# Side-chain swaps in a minibinder against an HTH lysR-type domain-containing protein

Target, an HTH lysR-type domain-containing protein: MNLSKVDLNLFIVFDAIYTEANLTRAGQIVGITQPAVSNALARLRETFNDPLFVRTAQGMVPTPMAQNIIGPVRNALSLLRVSVQESRIFNPLQANKTFRISMTDQIGRAS

Starting minibinder: SLSEEELKEELKQLYFDNLAYFINREYKKKHGRFPEEDILEYQKKFTPEERKKFMEFYEKLKEEFLKSVENQ

Structure prediction before any mutation:
């Protein structure tokens, strides 16, 4: 997988949909419109060649594929949030885990 | 079961969910990339043929969803 060609913002939307089970609420969490959430989901579906969520009376229910990837996705997002926080010199002493400084692309808008 | 307001909201989400799928899939088939244009603006430019194709697709999924709600 070529990570430089993956839109990491799509995974922030994926997590929000998984959490909220609702595209409108996912949009509210991320700070985008429901049609923009739908657009992100359509692109994720192309990426994984899987529906990822199916609409039911109970909301958006994750497929087995979505259930398999949510853990790794959340772990990756958590590490990126930590990296952004650890790179802020102002609060270096608040890190309870391995301290690190990152030169990677900024993902902070999603956190 | 869903209230009338909840059902209208679910159908709105179903509409945009499938609009996004349709636009991105059809555009990528033609151009090899996802469109940069917002899907709401893109749908305003549908030809009558594109609109008909999308509506047939959506109405089928809407019928399936409504049946699933009824069979709760």
């Amino acid at each position: 997988m070529n990570l430089s060609k993956v839109d990491l913002n799509l995974f922030i939307v994926f997590d929000a949909i998984y959490t909220e089970a609702n595209l409108t609420r996912a949009g509210q969490i991320v700070g985008i419109t429901q049609p923009a959430v739908s657009n992100a989901l359509a692109r994720l579906r192309e990426t994984f060649n899987d529906p990822l969520f199916v609409r039911t009376a109970q909301g958006m229910v994750p497929t087995p594929m979505a259930q398999n990837i949510i853990g790794p996705v959340r772990n990756a997002l958590s590490l990126l949030r930590v990296s952004v926080q650890e790179s802020r010199i102002f609060n270096p002493l608040q890190a309870n885990k391995t301290f690190r400084i990152s030169m990677t692309d900024q993902i902070g808008r999603a956190s | 079961s869903l209230s009338e307001e909840e059902l209208k909201e679910e159908l709105k989400q179903l509409y945009f969910d499938n609009l996004a799928y349709f636009i991105n899939r059809e555009y990528k088939k033609k151009h090899g990339r996802f469109p940069e244009e917002d899907i709401l603006e893109y749908q305003k430019k549908f030809t009558p043929e594109e609109r008909k194709k999308f509506m047939e697709f959506y109405e089928k999924l809407k019928e399936e969803f409504l049946k699933s709600v009824e069979n709760q």

All structures and binding outcomes here are computed predictions, not measurements.

## Round 1: Q13E/Y21D

The first swaps are Q13E/Y21D, and predicted binding improves over the starting design. On binder helix 1, Q13 hydrogen-bonds to target N22, L23, T24 and R55. E13 keeps only the T24 bonds but adds a salt bridge to R55. Binder Y21 only grazes target A42, whereas D21 pairs with target R45.

Both swaps bring a negative charge to an arginine, a plausible source of the gain, though their shares cannot be separated. This variant becomes the running best.

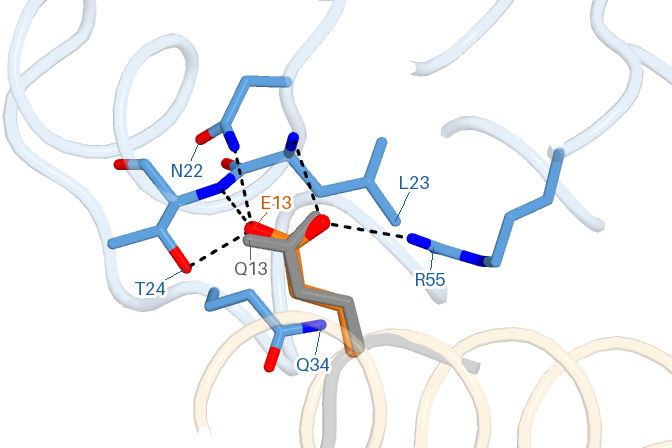
Q13E beside target N22, L23, T24, Q34 and R55, with the old side chain gray, the new one orange and target residues blue. Only one of the repeated predictions is pictured each time, with dashes for its possible hydrogen bonds; the description keeps to bonds found in a majority of the models.

## Round 2: L14E/F34N

In this binder, L14E/F34N sharply reduces predicted binding. Binder L14, on helix 1, rests against target R55, and the loop residue F34 lies against target R43 and E46. The variant has no reliable placement, so its contacts are unknown. Long charged side chains offer greasy stems as well as charged tips, and polar replacements may cover those stems poorly. Both swaps are dropped.

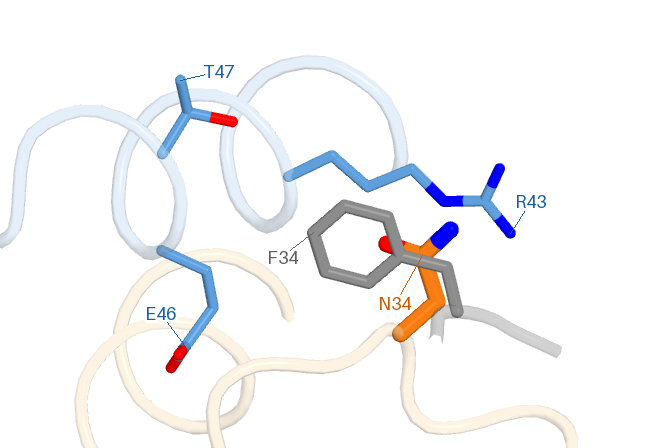
F34N near target R43, E46 and T47, with the variant laid onto the earlier design's pose.

## Round 3: E13D/D17L

Modelled engagement of the target by the E13D/D17L variant wanes. The shorter binder D13 still hydrogen-bonds to target T24 but loses the bridge to R55. One helical turn along, binder L17 touches target L23, S38, L41 and R45, giving up the salt bridge D17 makes with R45. Binder N24 also slips off target A42. The added nonpolar contact apparently fails to repay these losses, and the running best stays.

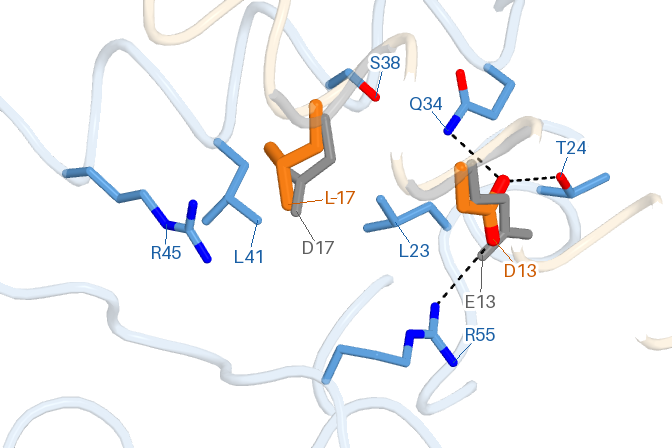
E13D/D17L among target L23, T24, S38, L41, R45 and R55.

## Round 4: F16Q

For F16Q, the prediction is weaker binding than the running best. On binder helix 1, F16 covers target Q34 and P35, while Q16 reaches only Q34. Binder R25 also loses touch with target E46. Aromatic rings sit well against proline, so uncovering P35 is a likely cost. F16 is retained.

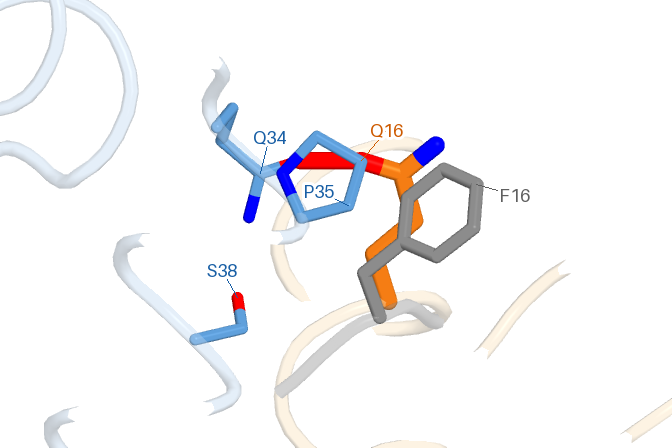
F16Q beside target Q34, P35 and S38.

## Round 5: N24T

When N24T is introduced, the modelled complex is weaker. Binder N24, on helix 1, hydrogen-bonds to target N39 and R43 and leans on A42. T24 keeps only the A42 contact, and binder R25 again leaves target E46. Threonine is polar too, but probably lacks the reach of asparagine's amide. The swap is discarded.

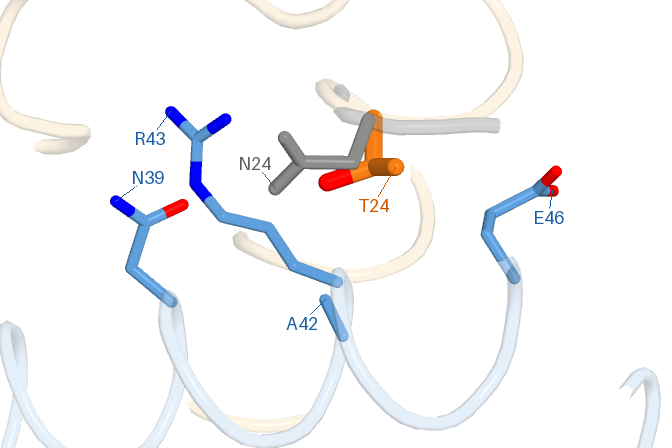
N24T beside target N39, A42, R43 and E46.

## Round 6: E10D/E13R

Next comes E10D/E13R, and predicted binding worsens greatly. In the running best, binder E10 and E13 both form salt bridges with target R55. The variant yields no trustworthy complex. Shortening one acid and making the other positive could turn attraction to R55 into repulsion, although neither swap is tested alone. Both are left behind.

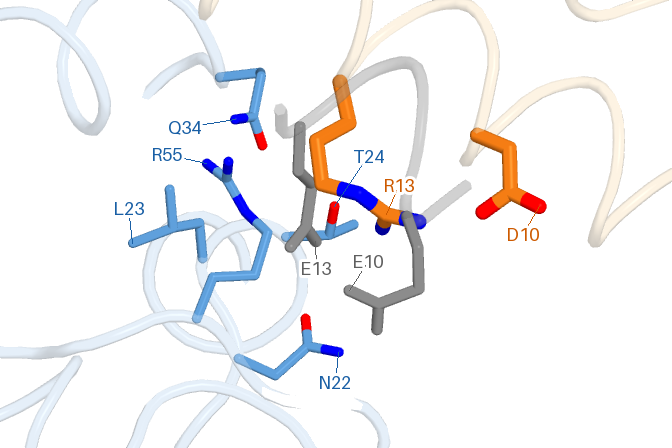
E10D/E13R near target N22, L23, T24, Q34 and R55.

## Round 7: E10L

In this binder, E10L leaves predicted binding about the same. The salt bridge from binder E10 to target R55 disappears, and L10 merely brushes that arginine. A salt bridge can thus be dispensable, perhaps here because binder E13 still supplies a countercharge. With no gain, the running best keeps E10.

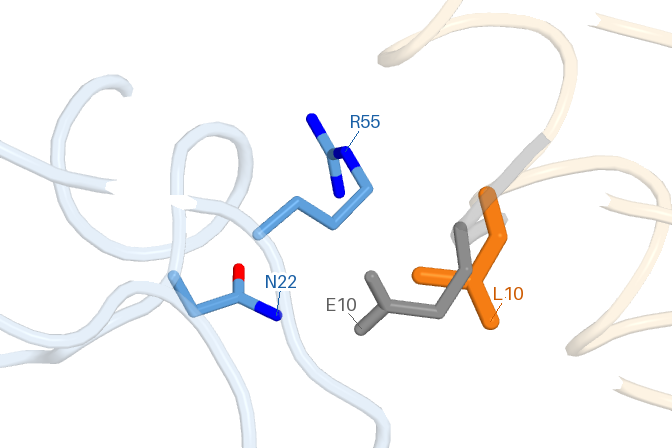
E10L beside target N22 and R55.

## Round 8: F16L/F34I

Predicted engagement by the F16L/F34I variant falls steeply. Binder F16 covers target Q34 and P35, and binder F34 covers target R43 and E46. No dependable pose emerges for the variant. Both replacements are hydrophobic, which suggests that ring size or flatness matters at one or both sites. The phenylalanines stay.

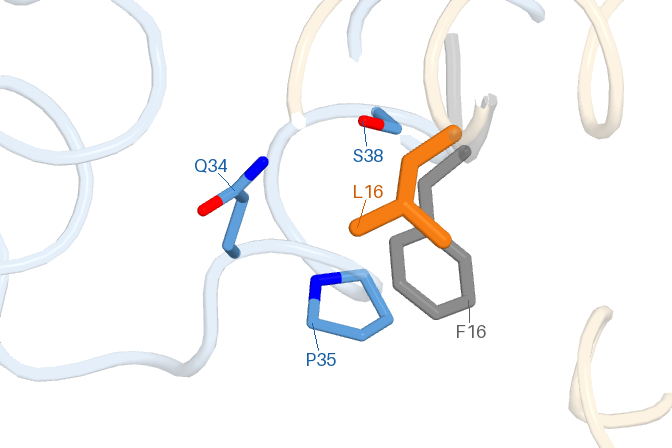
F16L beside target Q34, P35 and S38.

## Round 9: L61Q

With L61Q, the prediction is stronger binding than the running best. Position 61 lies on binder helix 3, and neither leucine nor glutamine there keeps in contact with the target. Binder L2 newly meets target A57, but the contacts do not explain how the swap helps. L61Q joins the running best.

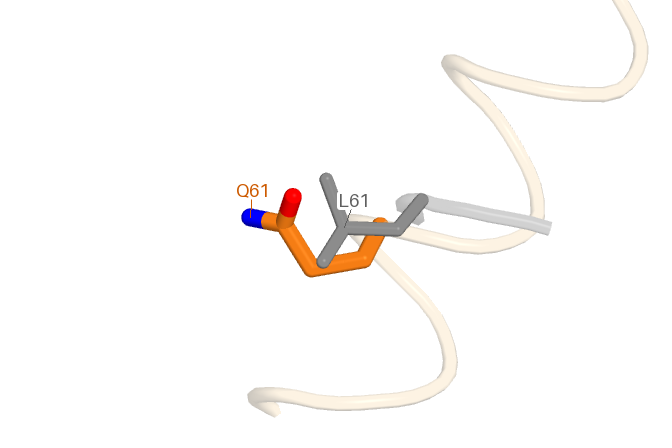
L61Q, with no target residue close enough to be drawn.

## Round 10: L14F/L40K

When L14F/L40K is introduced, the modelled complex is far weaker. Binder L14 sits against target R55, and L40, on binder helix 2, against target P35. The variant cannot be placed with confidence. A larger ring might crowd the first site, or a charge might suit the proline surface poorly. Both leucines are kept.

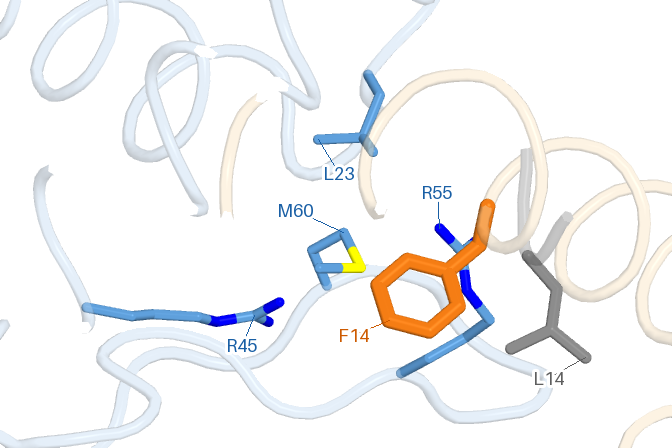
L14F near target L23, R45, R55 and M60, with the variant laid onto the earlier design's pose.

## Round 11: E13M/F65Q

The swaps here are E13M/F65Q, and predicted binding worsens severely. Methionine lacks the carboxylate that binder E13 offers target T24 and R55. Glutamine removes the ring that F65, on binder helix 3, lays against target R55 and T56. Either loss could matter, and no credible pose is available to distinguish them. The running best is unchanged.

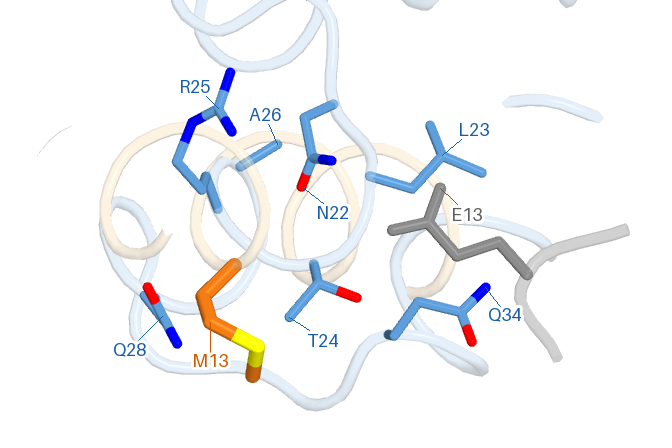
E13M near target N22, L23, T24 and Q34, with the variant laid onto the earlier design's pose.

## Round 12: F65N

In this binder, F65N greatly reduces predicted binding. This single swap removes the ring next to target R55 and T56 and leaves no convincing complex. Binder position 65 seems to need nonpolar bulk, whether to cover the target or to support the binder's fold. The glutamine there could therefore account for round 11 as well. F65 stays.

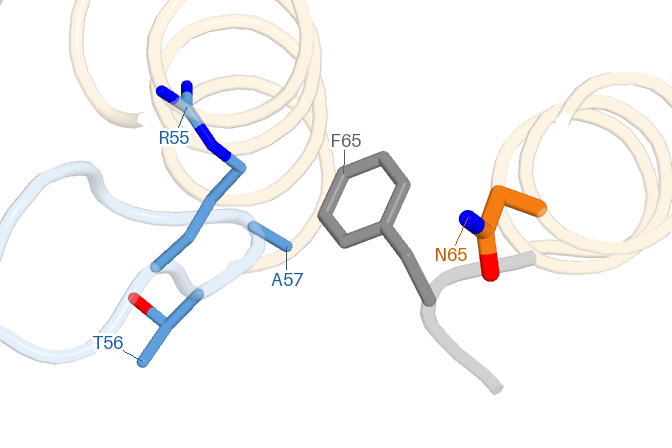
F65N near target R55, T56 and A57, with the variant laid onto the earlier design's pose.

## Round 13: F16Y/D17E

Modelled engagement by the F16Y/D17E variant intensifies. Binder Y16 covers target Q34 and P35 just as F16 does. Binder D17 by now bridges to both target R45 and R55, and E17 preserves this while trading contact with target L23 for a snug fit along R45. Binder D21 also settles against that arginine, while binder L40 leaves target P35.

Keeping the ring and the charge while adjusting their reach may be what helps, but neither swap can take sole credit. Both enter the running best.

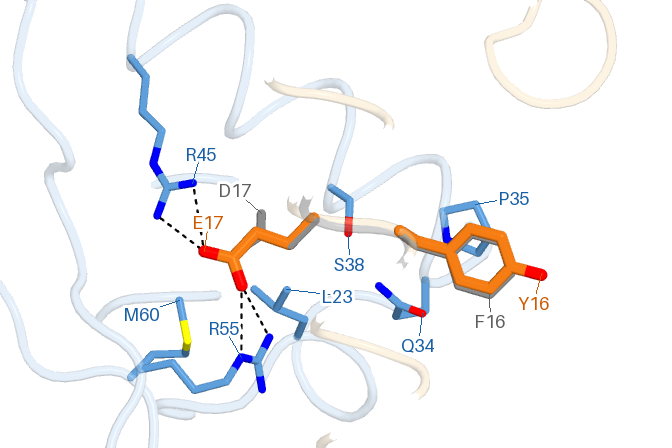
F16Y/D17E among target L23, Q34, P35, S38, R45 and R55.

## Round 14: K12P/F34Q

For K12P/F34Q, the prediction is much weaker binding than the running best. Binder position 12 only skims target Q34 before and after, but proline can disrupt helix 1. In the binder loop, glutamine 34 still meets target R43 and hydrogen-bonds to its backbone, yet loses the contact F34 has with target E46.

Binder N24 also loses its bond to R43 and binder R25 its contact with E46, although binder E17 gains a backbone bond to target S38 and binder K28 a salt bridge to E46. These gains apparently cannot offset a disturbed helix, a missing ring or both. The pair is dropped.

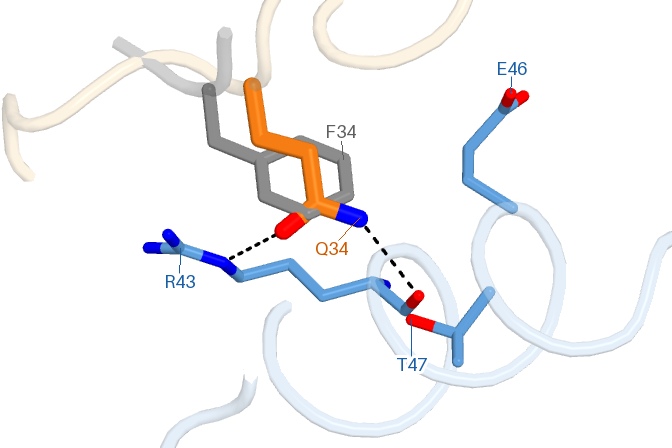
F34Q beside target R43, E46 and T47.

## Round 15: N18S/E36D

When N18S/E36D is introduced, the modelled complex is tighter. Neither binder position 18, on helix 1, nor 36, in the loop, has lasting contact with the target before or after. Binder D21 lies less closely against target R45 but keeps its salt bridge. The contacts leave the gain unexplained. Both swaps are carried forward.

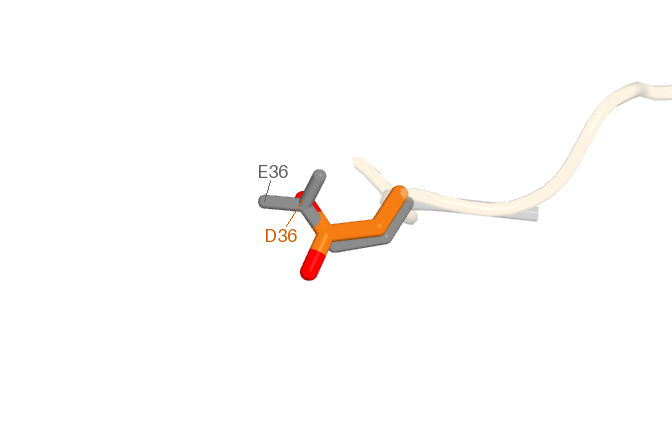
E36D, with no target residue close enough to be drawn.

## Round 16: E13D/A20T

This round pairs E13D/A20T, and predicted binding worsens markedly. Binder D13 hydrogen-bonds around target N22, L23 and T24 but loses the bridge to R55. On helix 1, binder T20 meets target S38 and N39, as A20 does. Nearby, binder D21 loses its salt bridge to target R45, binder E17 its close fit against R45, and binder N24 its contact with target A42. A branched side chain may be too large at position 20, nudging the helix away. Neither swap is kept.

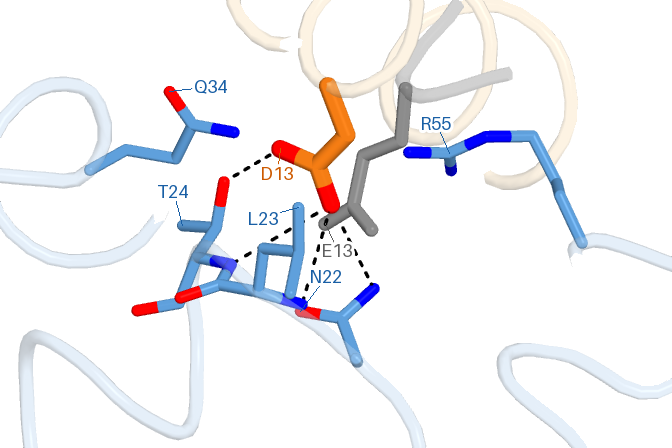
E13D beside target N22, L23, T24, Q34 and R55.

## Round 17: E13D

In this binder, E13D alone has little effect on predicted binding. Binder D13 loses the R55 bridge and L23 contact but hydrogen-bonds to target T24 and Q34. Elsewhere, binder E17, D21 and Q72 gain contacts with target S38, R45 and A57 respectively, while binder A20 leaves target N39.

Either acid therefore serves here. This points to A20T, alone or in combination, as the problem in round 16, and more tentatively to D17L in round 3, which had a different background. The running best keeps E13.

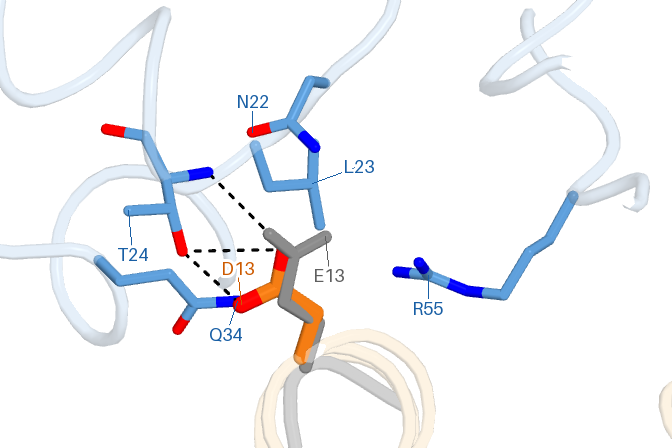
E13D alone beside target N22, L23, T24, Q34 and R55.

## What this target wants from a binder

The best design overall comes from round 15. It carries Q13E/F16Y/D17E/N18S/Y21D/E36D/L61Q and is predicted to bind far better than the start, with a confidently modelled interface.

Final minibinder: SLSEEELKEELKELYYESLADFINREYKKKHGRFPDEDILEYQKKFTPEERKKFMEFYEKQKEEFLKSVENQ

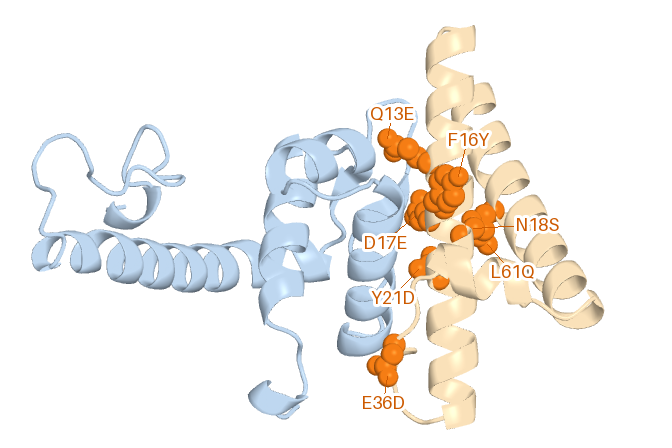
The final complex, with the target pale blue, the binder pale orange and side chains that differ from the start as orange spheres.

The predictions favor an acidic face on binder helix 1, with positions 13, 17 and 21 facing target T24, R45 and R55. Position 13 accepts glutamate or aspartate, and the charge at position 10 appears optional. Along the same helix, they favor a small residue at 20 against target S38 and N39, and asparagine at 24 to reach target N39 and R43.

They also favor aromatic rings at binder position 16 over target Q34 and P35, and at 65 against target R55 and T56. Binder F34, against target R43 and E46, and the leucines at 14 and 40 look worth keeping, though they are changed only in paired swaps.

The changes to avoid are polar replacements for those rings and threonine at binder position 24. Paired swaps also caution against leucine at 17, a positive charge at 13, extra bulk at 20 and proline within helix 1. Binder positions away from the interface, such as 18, 36 and 61, can improve predicted binding too, for reasons the contacts do not reveal.